# Mutating a minibinder against a bacterial SirA-like protein

The starting design is an 81-residue minibinder in which helices are followed by three strands. It has no reliably modelled position on its target, a SirA-like protein from bacteria, so none of its residues can be assigned a partner there.

Target sequence: MTYDYEFDGTAFSCPLLLTHTKKEIEKIPAGKILKIITKDPSAVIDFKTYTSITKHTLLTYEKKEELFYFYIKKGN

Starting design: GKEEEKEFEKIIEKAKPEVKEALEEIKKTNPEIMRQLLAVFVDGEEKTLHIFRDEDTNSRYLIVSNKKDDILMMVYLGEIQ

Every gain, loss and neutral effect described here, like every structure, is a computational estimate rather than a measurement. Each round mutates the parent, meaning the best design so far, and is judged against it.

## Round 1: aspartate 54 to phenylalanine, serine 65 to glutamate

Binder Asp54 lies on the first strand and Ser65 on the second, both without known partners. Mutating them together is predicted to be deleterious, and the pair is dropped. The variant has no dependable placement, so the loss cannot be traced to either the new ring or the relocated charge.

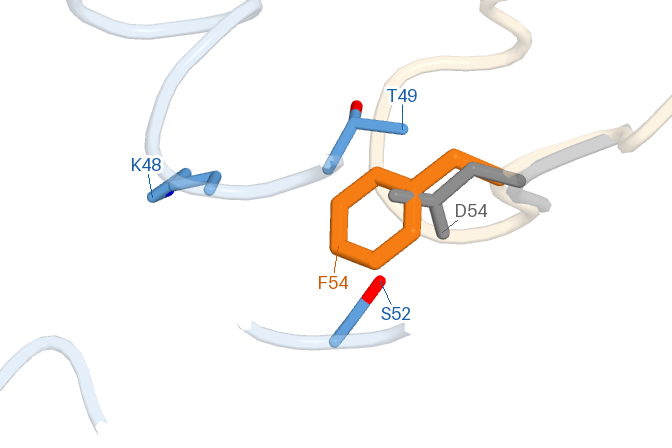
Aspartate 54 to phenylalanine, with the parent overlaid on the variant's pose, shows the old side chain in gray, the new in orange and target Lys48, Thr49 and Ser52 in blue. Throughout, dashed lines are the polar contacts of just the one model drawn; a bond that most other predictions lack is treated as absent in the text.

## Round 2: aspartate 69 to proline

Binder Asp69 sits in the loop between the second and third strands. Proline here is computed to be unfavorable and is not kept. No contacts can be assigned, but proline both removes a polar side chain and restricts the backbone, and either might hurt the loop.

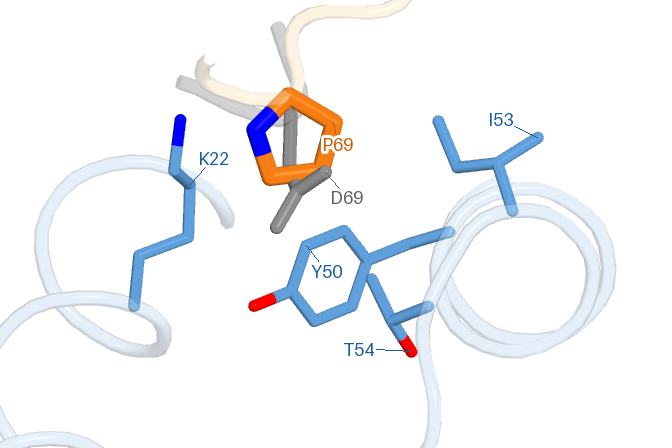
Aspartate 69 to proline is shown with target Lys22, Tyr50, Ile53 and Thr54.

## Round 3: valine 40 to isoleucine

This mutation adds one carbon to Val40 in the binder's third helix. The predicted effect is neutral, and the parent stays. So conservative a change leaves the docking as uncertain as before.

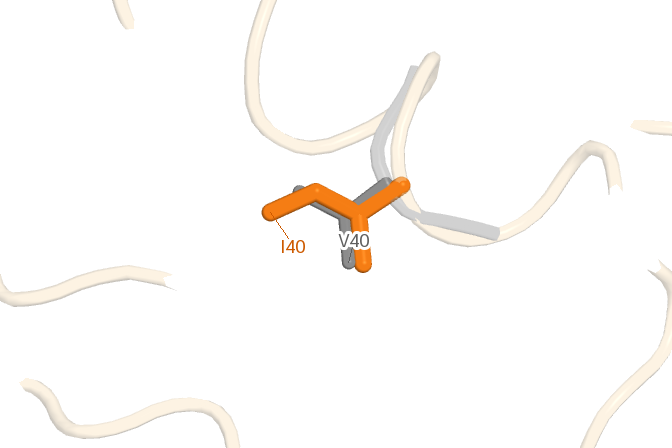
Valine 40 to isoleucine has no target residue near enough to draw.

## Round 4: glutamate 24 to arginine

Glu24, in the binder's second helix, has its charge reversed. The mutation is predicted to be neutral and is set aside. Placement remains unresolved, and the charge at this position seems to matter little.

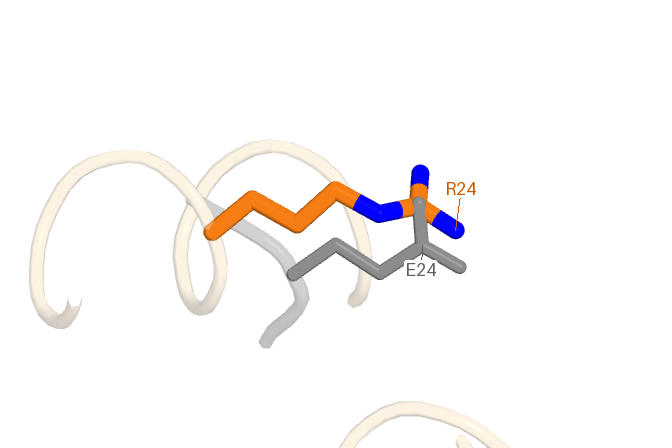
Glutamate 24 to arginine appears without any nearby target residue.

## Round 5: tyrosine 61 to glutamate, aspartate 69 to tyrosine

The binder trades a ring for an acid at Tyr61 on the second strand, and does the reverse at Asp69. The combination is computed to be unfavorable, so neither is retained. There is no trustworthy complex to show which matters more.

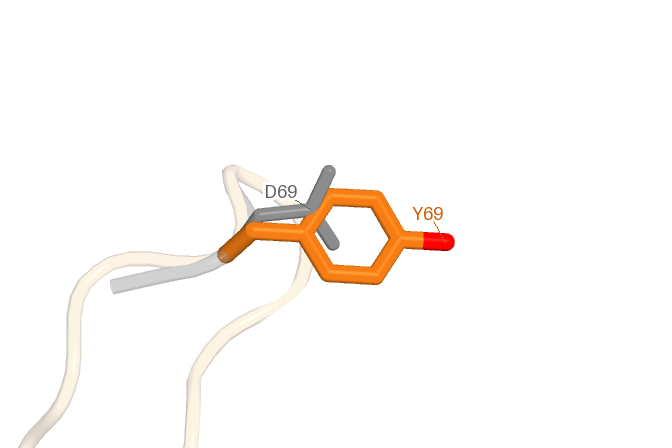
Aspartate 69 to tyrosine is shown with the parent overlaid on the variant's pose and no target residue in range.

## Round 6: aspartate 69 to methionine, isoleucine 71 to valine

Binder Asp69 becomes hydrophobic, while Ile71 in the same loop loses a carbon. This pair is predicted to be deleterious and is discarded. The variant finds no settled position, so contacts offer no explanation.

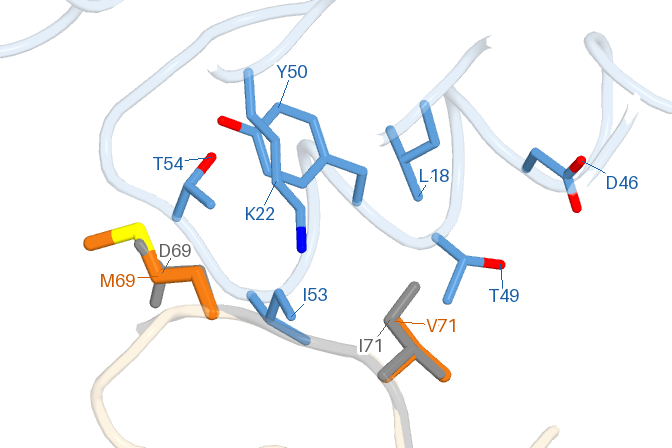
Aspartate 69 to methionine and isoleucine 71 to valine are shown with target residues including Lys22, Thr49 and Tyr50.

## Round 7: aspartate 69 to asparagine, isoleucine 71 to valine

The same valine now accompanies an uncharged look-alike of binder Asp69. The computed result is neutral, and the parent is unchanged. Docking is still uncertain, but only position 69 differs from round 6, which suggests that a short polar side chain suits it better than a long hydrophobic one.

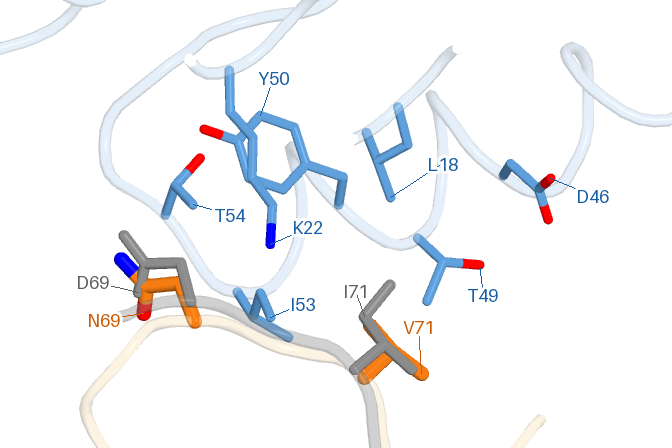
Aspartate 69 to asparagine and isoleucine 71 to valine appear with target residues including Lys22, Thr49 and Tyr50.

## Round 8: phenylalanine 52 to isoleucine, aspartate 69 to lysine

Phe52 on the binder's first strand loses its ring, and Asp69 turns positive. Together they are computed to be unfavorable, and both are dropped. With no credible pose and two simultaneous changes, the cause stays open.

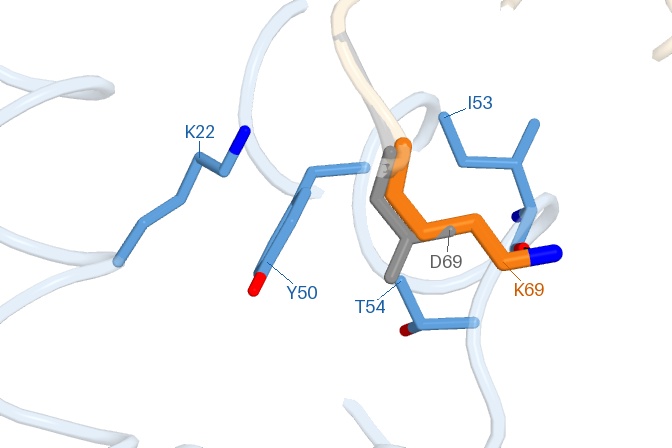
Aspartate 69 to lysine is drawn with target Lys22, Tyr50, Ile53 and Thr54.

## Round 9: aspartate 54 to asparagine, aspartate 56 to asparagine

Binder Asp54 and Asp56, in the loop just beyond it, lose their charges while keeping their shapes. The double mutation is predicted to be deleterious and is not adopted. Negative charge may be useful here, although no firm contacts support that inference.

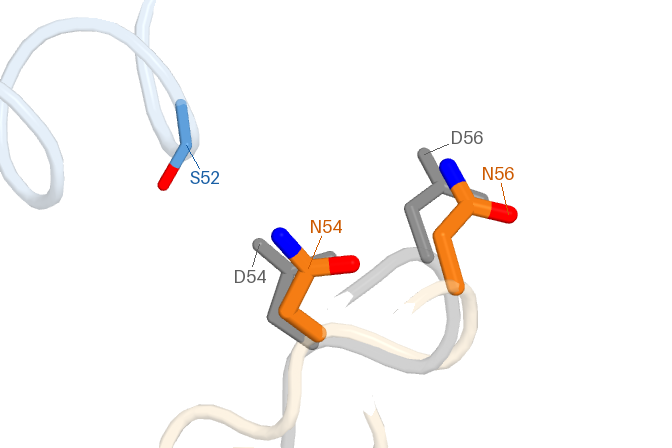
Aspartates 54 and 56 to asparagine are shown near target Ser52, with the parent overlaid on the variant's pose.

## Round 10: tyrosine 61 to leucine

Binder Tyr61 gives way to a smaller, aliphatic side chain. Leucine is computed to be unfavorable, so tyrosine stays. The variant cannot be placed reliably, but this result and round 5 are both consistent with a preference for tyrosine's ring or hydroxyl.

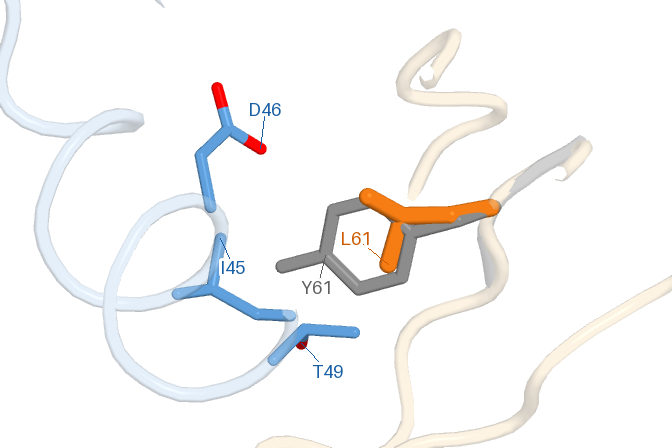
Tyrosine 61 to leucine appears with target Ile45, Asp46 and Thr49, with the parent overlaid on the variant's pose.

## Round 11: aspartate 54 to asparagine

Binder Asp54, with no established partner in the parent, now loses its charge alone. This is predicted to be neutral and is not carried forward. The variant does take up a defined pose, with Asn54 hydrogen bonding to target Lys22 and resting against target Ile53, yet these contacts bring no overall gain. By comparison, the loss in round 9 probably involves mutating Asp56, alone or in combination.

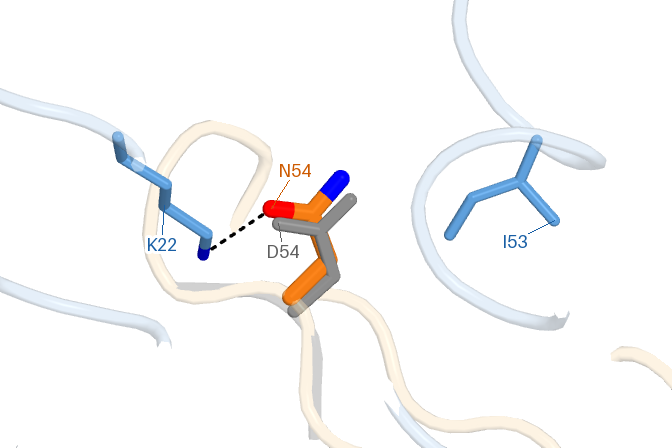
Aspartate 54 to asparagine is shown with target Lys22 and Ile53, with the parent overlaid on the variant's pose.

## Round 12: methionine 74 to arginine

Met74, on the binder's third strand, has no assignable contacts in the parent. Arginine is predicted to be strongly beneficial, and this variant becomes the parent.

Arg74 forms a salt bridge with target Asp46, hydrogen bonds to target Thr49, and lies against target Ile45 and Thr49. This stretch of target helix offers a hydrophobic side chain, an acid and a hydroxyl close together. Arginine can serve them all, with a carbon chain for packing and a charged tip rich in hydrogen bond donors. That match probably anchors the binder in a way that uncharged methionine cannot.

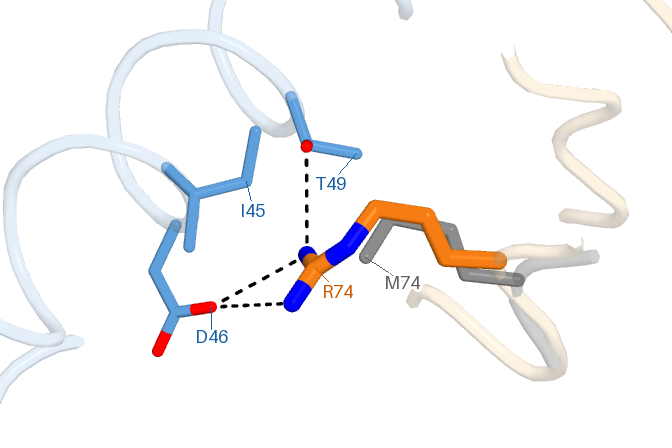
Methionine 74 to arginine is drawn with target Ile45, Asp46 and Thr49.

## Round 13: histidine 50 to phenylalanine, isoleucine 71 to lysine

In the new parent, His50 on the first strand hydrogen bonds to target Ser52 and touches both it and target Ile53. Binder Ile71 nestles against target Thr49 and Tyr50. Replacing both is computed to be highly unfavorable, and the parent stands.

The defined pose disappears. Phenylalanine cannot supply histidine's hydrogen bond, and lysine brings charge into a packing contact, so either could be responsible.

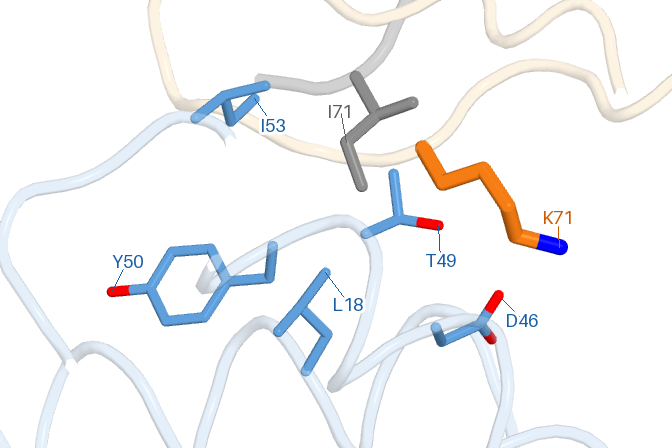
Isoleucine 71 to lysine is shown with target Leu18, Asp46, Thr49, Tyr50 and Ile53.

## Round 14: methionine 34 to alanine, isoleucine 63 to valine

Met34 in the binder's third helix makes no lasting contact with the target, while Ile63 on the second strand meets target Thr49 and Ile53. Shrinking both is predicted to be beneficial, and they join Arg74 in the parent.

Ala34 likewise has no consistent partner, and Val63 keeps Thr49 but gives up Ile53. These contacts do not explain the gain. Valine might let the strand sit more comfortably, or alanine might alter the binder's own packing, but neither is tested alone.

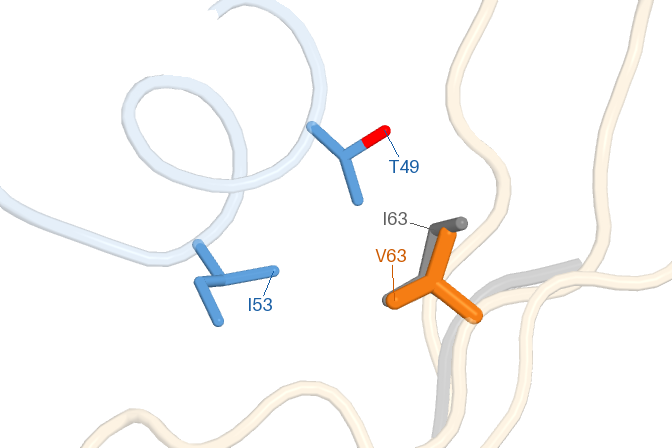
Isoleucine 63 to valine appears with target Thr49 and Ile53.

## Round 15: phenylalanine 52 to lysine

Binder Phe52 lies across target Lys48, Thr49 and Ser52. Lysine in its place is predicted to be severely deleterious and is rejected. The binder no longer docks reliably, plausibly because a broad packing surface is lost and a positive charge arrives beside target Lys48.

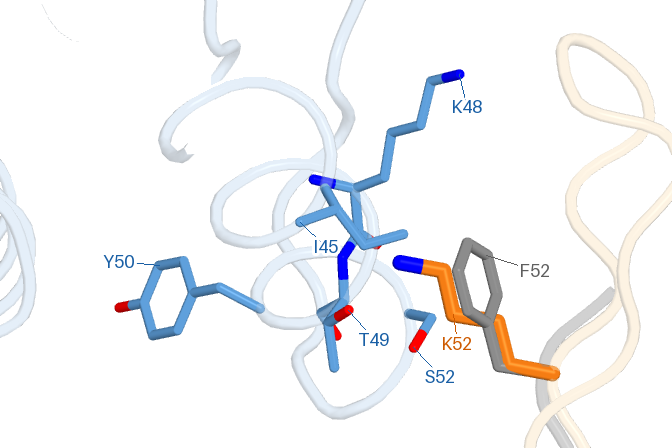
Phenylalanine 52 to lysine is shown with target residues including Lys48, Thr49 and Ser52, with the variant overlaid on the parent's pose.

## Round 16: lysine 67 to proline, arginine 74 to lysine

Binder Lys67 is a loop residue with no regular target partner, whereas Arg74 engages target Ile45, Asp46 and Thr49. The pair is computed to be very unfavorable, and neither mutation is kept.

Lys74 retains the salt bridge to Asp46 and packing against Thr49, but loses the Thr49 hydrogen bond and the Ile45 contact. Pro67 gains no stable partner, and the backbone hydrogen bond between binder Asp69 and target Lys22 vanishes. Charge alone may be insufficient at position 74, or proline may distort the loop, or both.

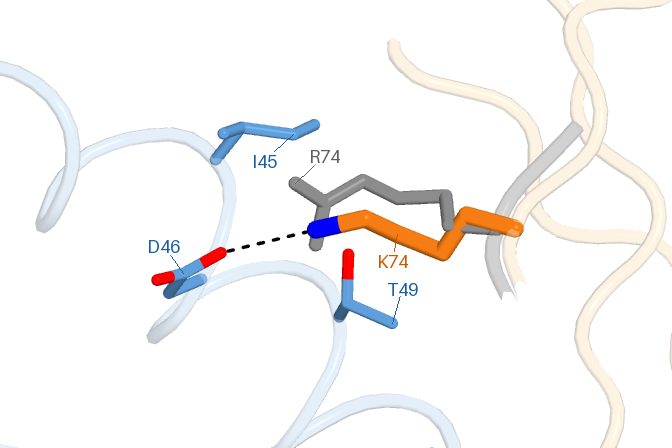
Arginine 74 to lysine is drawn with target Ile45, Asp46 and Thr49.

## Round 17: phenylalanine 52 to isoleucine

Binder Phe52, which covers target Lys48, Thr49 and Ser52, becomes a smaller, branched hydrophobic residue. The predicted effect is strongly deleterious, so phenylalanine remains.

Ile52 reaches Thr49 and Ser52 but not Lys48, and binder Asp69 again loses its backbone hydrogen bond with target Lys22. Taken with round 15, this suggests that the ring's size and shape matter beyond hydrophobicity, perhaps helping to seat the rest of the interface.

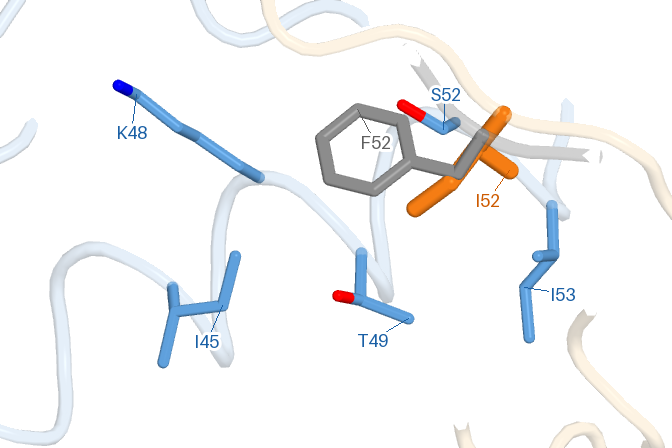
Phenylalanine 52 to isoleucine appears with target Ile45, Lys48, Thr49, Ser52 and Ile53.

## The resulting design: methionine 34 to alanine, isoleucine 63 to valine, methionine 74 to arginine

The best design is the parent established in round 14. Its mutations together are computed to be highly favorable relative to the start, and its interface is modelled with confidence.

Final design: GKEEEKEFEKIIEKAKPEVKEALEEIKKTNPEIARQLLAVFVDGEEKTLHIFRDEDTNSRYLVVSNKKDDILMRVYLGEIQ

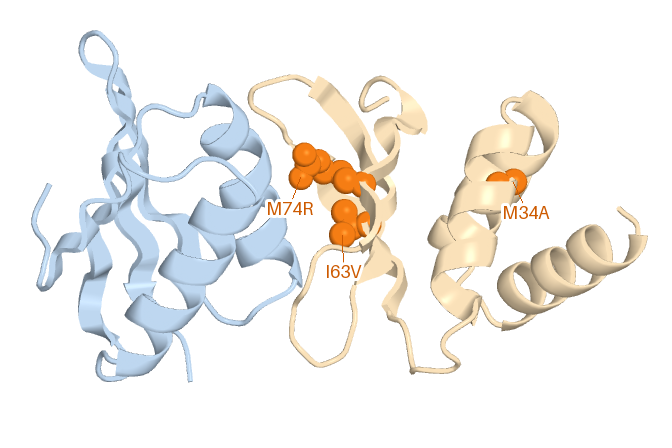
The whole final complex shows the target in pale blue, the binder in pale orange and the side chains that differ from the start as orange spheres.

## What this target wants from a binder

The predictions favor strands laid against the target helix that runs through Ile45 to Ile53. The clearest preferences are for arginine at binder position 74, engaging target Ile45, Asp46 and Thr49, and for a phenylalanine ring at position 52, covering target Lys48, Thr49 and Ser52. Aromatic and aliphatic side chains fill in around them, with binder Tyr61 on target Ile45, Val63 on target Thr49, and Ile71 on target Thr49 and Tyr50. The binder's small Ser65 meets target Ile53.

Polar contacts complete the modelled interface, though their individual value is less certain. Binder Asp54 and Asp56 form salt bridges with target Lys48. Target Lys22 pairs with binder Asp70 and makes backbone hydrogen bonds with binder Lys68 and Asp69, the latter also touching target Thr54.

The predictions argue against replacing Phe52 with lysine or isoleucine and, in the starting design, against leucine at 61 or proline at 69. More tentatively, since the evidence comes from paired mutations, they favor keeping an acid at 56, a short polar residue at 69, and His50 together with Ile71, and avoiding lysine at 74 combined with proline at 67.